Researcher: A phenylalanine on a target helix stands out at this site, amid greasy side chains and charged ones. The target is a WXG100 family type VII secretion target from Micromonospora, and the binder is a helical minibinder of 80 residues.

Target sequence: MARNPYTTAIINNLGIDAANLRNLAETHGFDSPIGQCADMIQSTIWEMQSAERAANDAVNKIREAAEQQAGNLTGTAGTYDASWLTTYAQRANEANQKITAGIERLTTFKRLLDVLLTNA

Starting binder: RRRPRRRERRRAELRELRDELEALLRMYEEEADELEEELESDSDDSDSPSSRARRARRLARIQRIIALLRNAIKELERAL

Co-folded model of the target and the binder:
């Protein structure tokens, strides 16, 4: 199973050949428009992969917190501090916002890359 | 309804791409402005030198992206 299945699916749906991005930058030059666009696509992929991992981690933390609360309720006096759940929910939301913004950037830069390659 | 010719449809696609690149350019210009303001106000705060260095590197990267977008938009405008 891919380490970042959601990001991988988006890359595939957009027709981005992630393995070829470095080759494009090397072939056309890192300072060229094609090279810079390829670098931007790769950077955006890395940001989305990081955000996907952060979202998964936040969901796992929410599950773990709920399990700890359920386990702590048997005969034990105590106040559960829900602020941790709020923190993890905020992290998940921020990660989802980053993924959404990444999809927009990938879509636009992929279109730009295709135009640059056609015009080259 | 009229069916646009292939050449006219391609120009419409290029205009749409240019408009999207302009939206991204404005977004990055706003982020660069925010980073510039933060770097100017660092003398008033307790920010560490490493934090200032990280923001400066991010600003430099964003400025390169802005240059890419401006060049791409100019190239698309020549194609229109």
């Amino acid at each position: 199973m891919a380490r970042n299945p959601y990001t991988t699916a988006i890359i595939n749906n957009l027709g981005i050949d992630a393995a070829n991005l470095r080759n494009l930058a090397e072939t056309h030059g890192f300072d060229s428009p094609i090279g810079q666009c390829a670098d931007m696509i790769q950077s955006t992929i890395w940001e989305m992969q990081s955000a996907e991992r952060a979202a998964n981690d936040a969901v796992n933390k929410i599950r773990e917190a709920a399990e700890q609360q359920a386990g702590n309720l048997t005969g034990t006096a105590g106040t559960y501090d829900a602020s941790w759940l709020t923190t993890y929910a905020q992290r998940a939301n921020e990660a989802n916002q980053k993924i959404t913004a990444g999809i927009e950037r990938l879509t636009t830069f992929k279109r730009l890359l295709d135009v640059l390659l056609t015009n080259a | 309804r009229r069916r646009p010719r292939r050449r006219e449809r391609r120009r419409a696609e290029l205009r749409e791409l240019r408009d999207e690149l302009e939206a991204l350019l404005r977004m990055y210009e706003e982020e660069a402005d925010e980073l510039e303001e933060e770097l100017e106000s660092d003398s008033d705060d307790s920010d560490s030198p490493s934090s200032r260095a990280r923001r400066a590197r991010r600003l430099a990267r964003i400025q390169r992206i802005i240059a890419l977008l401006r060049n791409a938009i100019k190239e698309l405008e020549r194609a229109l």

Modeller: Every structure and every verdict on binding here is a computed prediction, not a measurement.

Researcher: Is L17→G + L21→Y + A72→L expected to increase the binder's affinity for the target?

Modeller: No, a decrease is expected. On the binder's first helix, L17 lies against target R111 and V115, and L21 against T108 and L112. A72, on its second helix, also meets target L112. The variant has no reliable pose. Glycine may remove useful packing while the larger residues crowd L112, but I cannot separate those effects. The starting design stays.

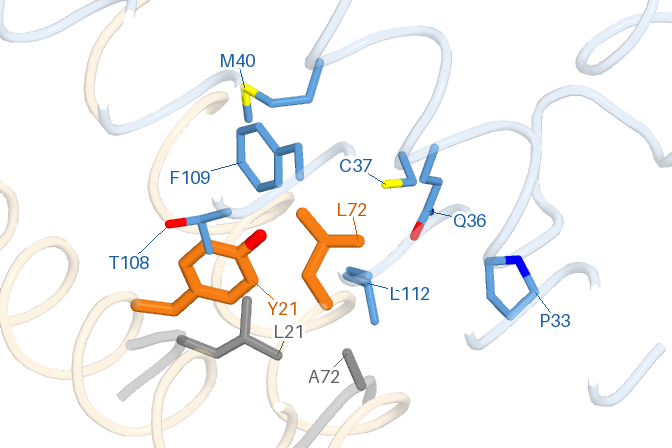
L21→Y and A72→L near target T108, F109 and L112, with old side chains gray, new ones orange and target residues blue. Dashes in these pictures mark polar contacts in a single prediction; the text follows the consensus of the predictions, so the two can differ.

Researcher: How does A72→K alone stack up against the starting design?

Modeller: Behind it in predicted binding. The small alanine rests against target L112, and with lysine the binder's placement becomes uncertain. A long, charged side chain probably fits this nonpolar spot poorly.

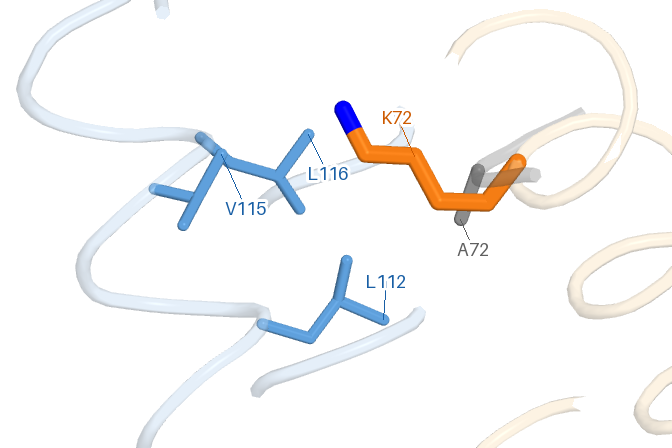
A72→K beside target L112, V115 and L116.

Researcher: Can L21→M + S48→T + R58→Y be regarded as beneficial for engaging the target?

Modeller: Yes, the predicted benefit is large. M21 keeps leucine's contacts with target T108 and L112 and adds the phenylalanine, F109, while binder I65 gains contact with target R105. Loop position 48 and position 58 on the second helix make no lasting contact before or after. Flexible methionine may follow the hydrophobic surface better, though its contribution is not isolated. All three edits carry forward in the best design so far.

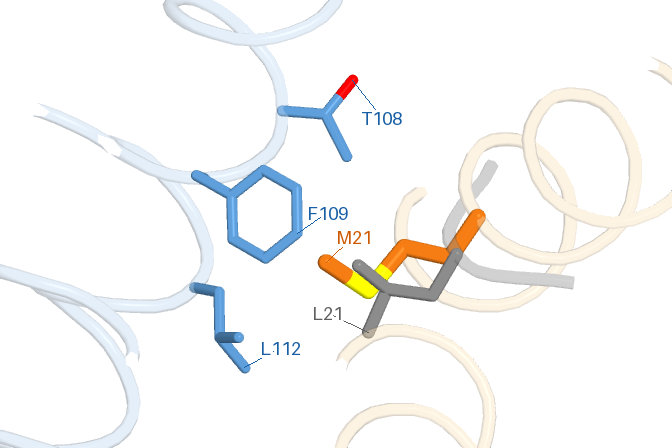
L21→M with target T108, F109 and L112.

Researcher: Is it true, as my colleague thinks, that L24→H binds more poorly than the best design so far?

Modeller: Yes, far more poorly, according to the prediction. L24, on the first helix, sits against target T108, and the histidine variant cannot be placed with confidence. I infer that a polar ring is a poor substitute for leucine's aliphatic packing.

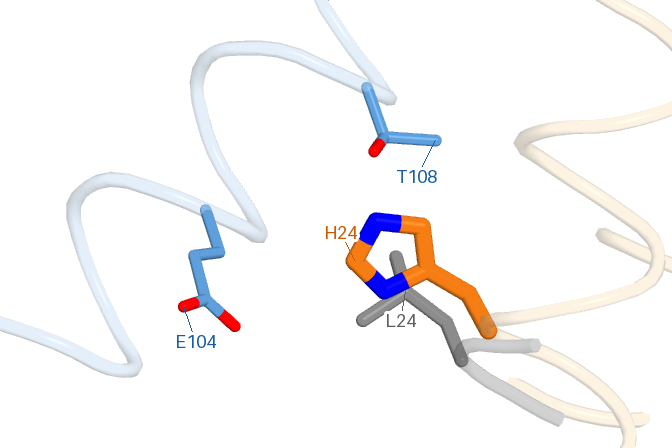
L24→H near target E104 and T108.

Researcher: Tell me plainly whether E16→D + L24→I + Y28→F helps or harms binding.

Modeller: It harms predicted binding severely. Along the first helix, E16 forms a salt bridge with target R111, L24 meets T108, and Y28 both lies against R105 and hydrogen bonds to it. No dependable pose emerges afterwards. The edits look conservative, but aspartate shortens the reach, isoleucine moves the branch and phenylalanine drops the hydroxyl. Any of these could matter.

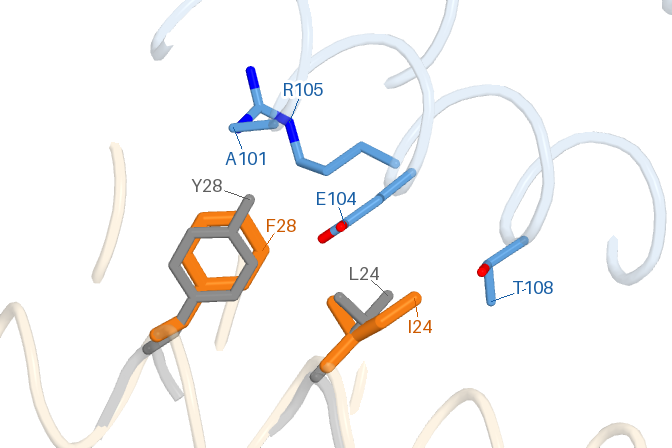
Y28→F and L24→I, overlaid on the earlier pose, near target E104, R105 and T108.

Researcher: Can you tell me whether L17→M + I65→L + L68→R damages the interface?

Modeller: Yes, binding is expected to suffer greatly. Beforehand, L17 touches target R111, while on the second helix I65 meets M40 and R105, and L68 meets Q36, M40 and F109. The new contacts are uncertain. Arginine's charge in the largely greasy surroundings of position 68 is a plausible cause, but the other edits may contribute.

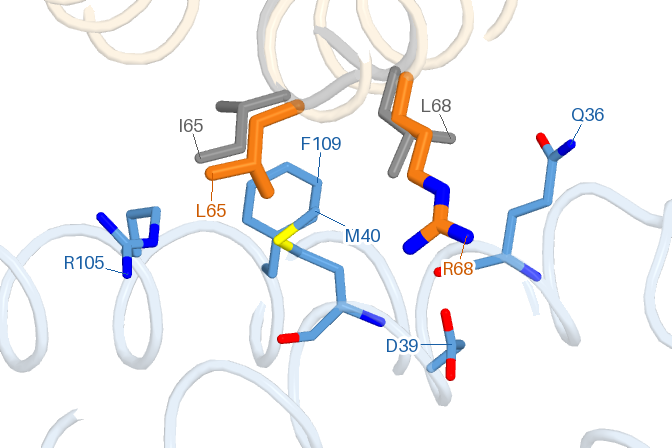
L68→R and I65→L, overlaid on the earlier pose, with target Q36, M40, R105 and F109.

Researcher: Is S43→K, in the binder's loop, expected to increase affinity?

Modeller: No, a decrease is expected. Neither serine nor lysine holds a contact with the target. Elsewhere, binder R10 loses its hydrogen bond to target N119, but the contacts do not explain how this loop edit acts.

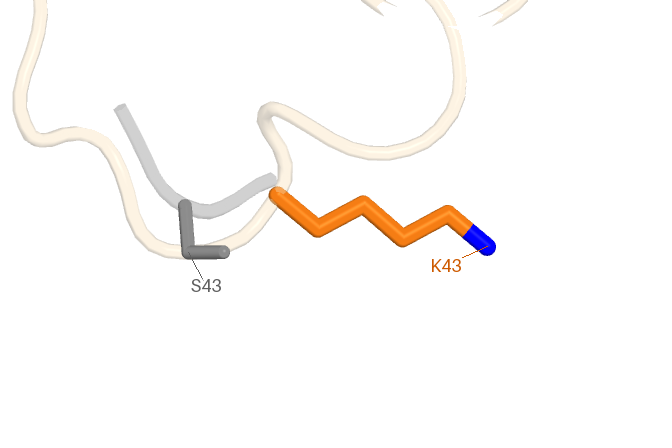
Binder S43→K, with the old binder overlaid on the new pose and no target residue near enough to draw.

Researcher: How does D44→R + R61→H + I65→A compare with the best design so far?

Modeller: Far behind it in modelled binding. Loop residue D44 has no regular partner, but R61, on the second helix, hydrogen bonds to target S43 and T44 and forms a salt bridge with E47, despite the like charge of R105 nearby. Histidine is shorter and mostly neutral, and alanine trims the side chain touching target M40 and R105. The variant has no reliable pose, and the blame cannot be divided.

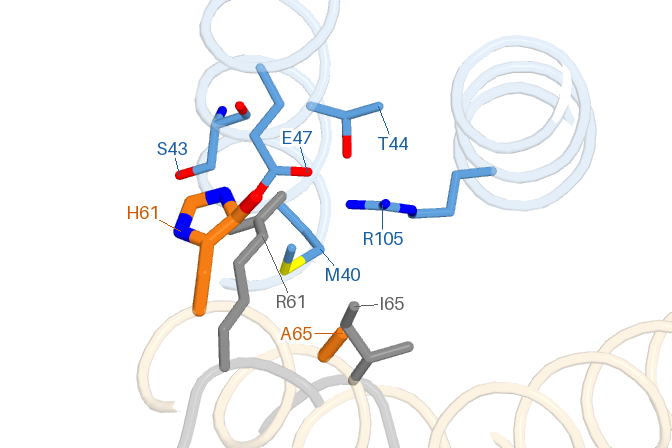
R61→H and I65→A with target M40, S43, T44, E47 and R105.

Researcher: Can L24→H + M27→G + R61→H be regarded as beneficial?

Modeller: No, it is predicted to be highly detrimental, with no clear docking arrangement. L24→H is already costly alone, and R61→H puts the salt bridge to target E47 at risk. M27 only grazes target E104, although glycine there could loosen the first helix.

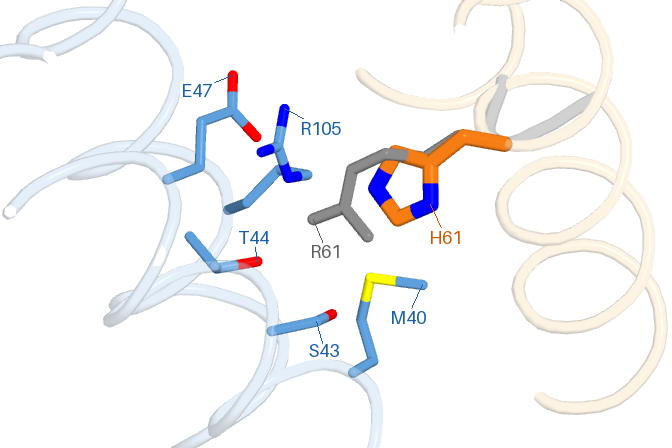
R61→H, overlaid on the earlier pose, near target S43, T44 and E47.

Researcher: My colleague thinks I65→E weakens binding. What is your opinion?

Modeller: The prediction agrees, and the loss is large. Isoleucine lies against target M40 and R105, whereas the glutamate variant finds no convincing pose. Glutamate could in principle pair with that arginine, but burying a charge beside methionine may cost too much.

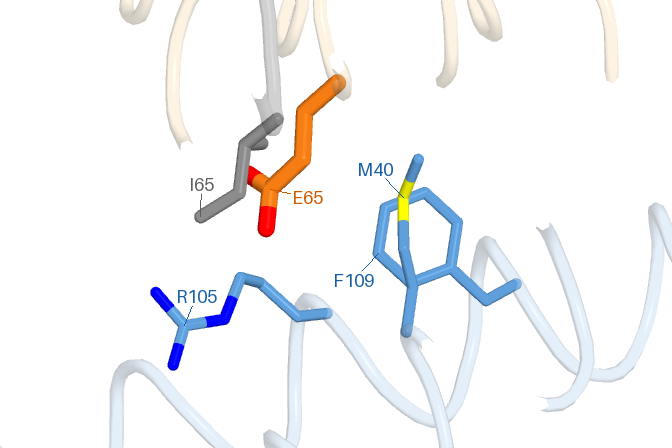
I65→E with target M40, R105 and F109.

Researcher: Does L17→W + L24→K + R64→W help or harm?

Modeller: It greatly harms computed binding. The leucines meet target R111 and T108 respectively, and R64, on the second helix, forms a salt bridge with target D39. The variant's placement is unresolved, so added bulk, new charge at 24 and removed charge at 64 all remain possible causes.

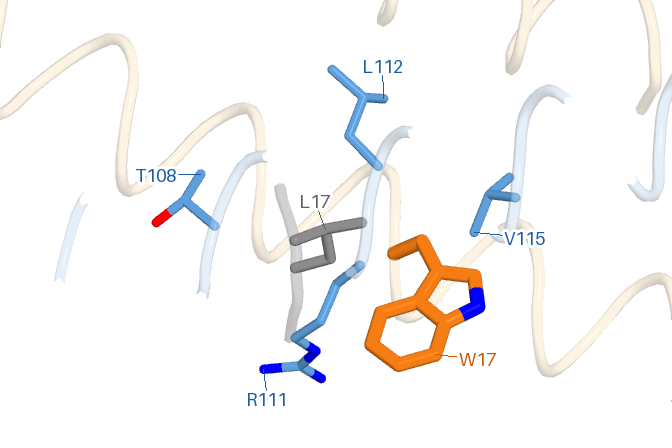
L17→W among target T108, R111, L112 and V115.

Researcher: Would R64→N on its own damage the interface?

Modeller: Yes, binding is expected to suffer. The salt bridge with target D39 gives way to a glancing contact with M40. Asparagine apparently lacks the reach and charge that suit this acidic partner.

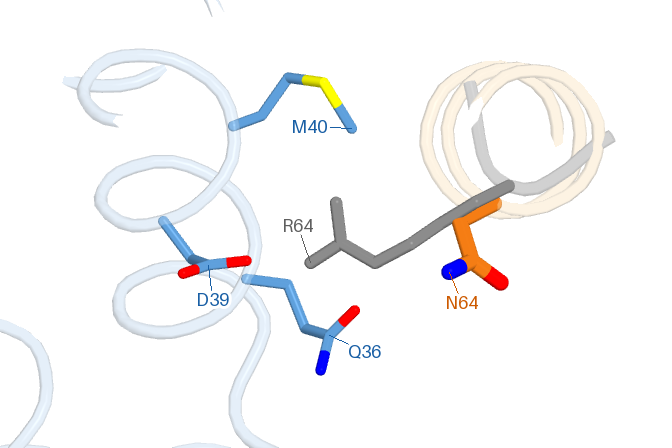
R64→N near target Q36, D39 and M40.

Researcher: Should we expect higher affinity from R10→Q + E16→D + L24→K?

Modeller: No, a large decrease is expected. Q10 loses arginine's hydrogen bond to target N119, while D16 keeps the salt bridge to R111. K24 still touches target T108 and adds a salt bridge to E104. Elsewhere, binder L68 and E75 pick up target C37 and P33 respectively, but Y28 loses both its packing and its hydrogen bond with target R105. The gains seem not to repay the losses: a new salt bridge need not improve a design.

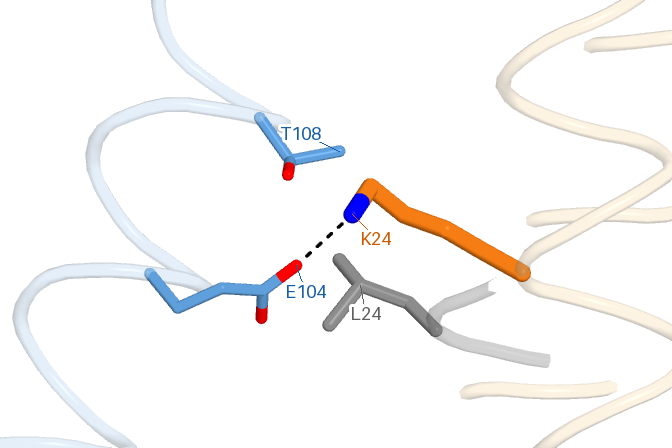
L24→K with target E104 and T108.

Researcher: Where does E75→I stand against the best design so far?

Modeller: Behind it in predicted binding. Near the end of the second helix, glutamate only brushes target P33. Isoleucine settles against it, and binder L76 gains contact with target L112. That added packing does not explain the decline.

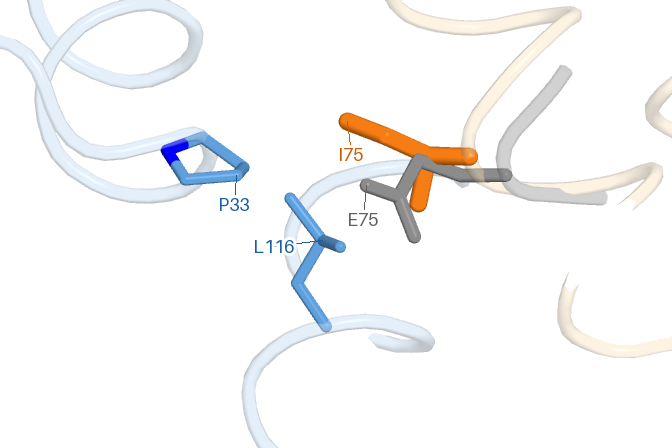
E75→I beside target P33 and L116.

Researcher: Can I65→G be counted as beneficial for engaging the target?

Modeller: Yes, the predicted gain is large, and this becomes the best design so far. Isoleucine lay against target M40 and R105, while glycine scarcely reaches M40. However, binder Y28 now packs against target M40 and F109, and L24 also reaches F109. The hydrogen bonds from binder R10 to N119 and Y28 to R105 disappear, as does M21's contact with T108. Removing the side chain may make room for neighbours to cover the hydrophobic patch, room that glutamate would not offer.

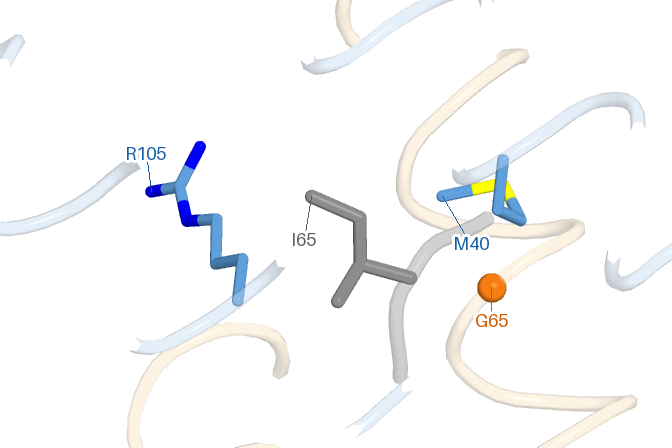
I65→G with target M40 and R105.

Researcher: On this new background, is my colleague correct that L24→H binds more poorly?

Modeller: Yes, predicted binding is far weaker. L24 now touches target R105, T108 and F109, and histidine again leaves the pose in doubt. The same result on both backgrounds suggests that leucine's shape and nonpolar surface matter here.

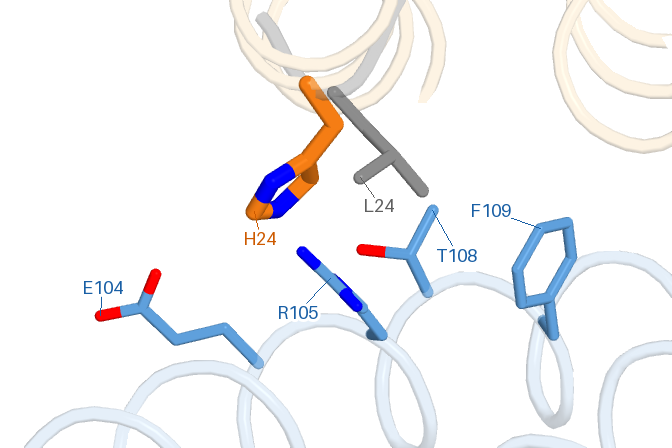
L24→H, overlaid on the earlier pose, near target R105, T108 and F109.

Researcher: Plainly, does L24→H + R61→H + N71→L help or harm?

Modeller: It harms modelled binding badly, and no trustworthy pose results. Besides replacing L24, it removes the arginine that lies against target M40 and S43, hydrogen bonds to S43 and pairs with E47. N71, on the second helix, has no stable target contact to lose. L24→H could account for the drop alone, so the other edits cannot be judged separately.

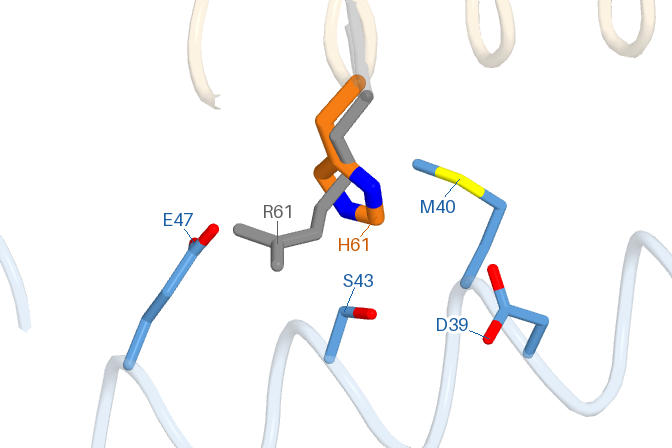
R61→H, overlaid on the earlier pose, with target M40, S43 and E47.

Researcher: Which design is best overall?

Modeller: The one carrying L21→M + S48→T + R58→Y + I65→G. It is predicted to bind far better than the start, with a confidently modelled interface.

Final binder: RRRPRRRERRRAELRELRDEMEALLRMYEEEADELEEELESDSDDSDTPSSRARRARYLARIQRGIALLRNAIKELERAL

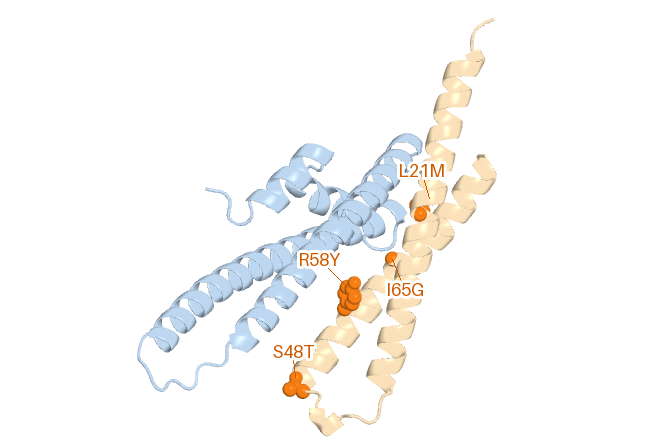
The whole final complex, with the target pale blue, the binder pale orange and side chains that differ from the start as orange spheres.

Researcher: What does this target want from a binder?

Modeller: The predictions favor nonpolar cover for target F109, M40, L112 and V115. Binder L14, L17, M21, L24 and the Y28 ring supply it from one helix, and L68, L69 and a small A72 from the other. Glycine at 65 appears to leave them room.

Around that patch, they favor complementary polar partners: binder E16 and E20 for target R111, E31 and the hydrogen bonding Y58 for R105, and the long, positive R61 and R64 for E47 and D39 respectively. Many of these roles rest on modelled contacts alone.

The single edits argue against histidine at 24, glutamate at 65, lysine at 72 and asparagine at 64, and, for less clear reasons, lysine at 43 and isoleucine at 75. The predictions favor a closely fitted, uncharged centre with matched charges around it.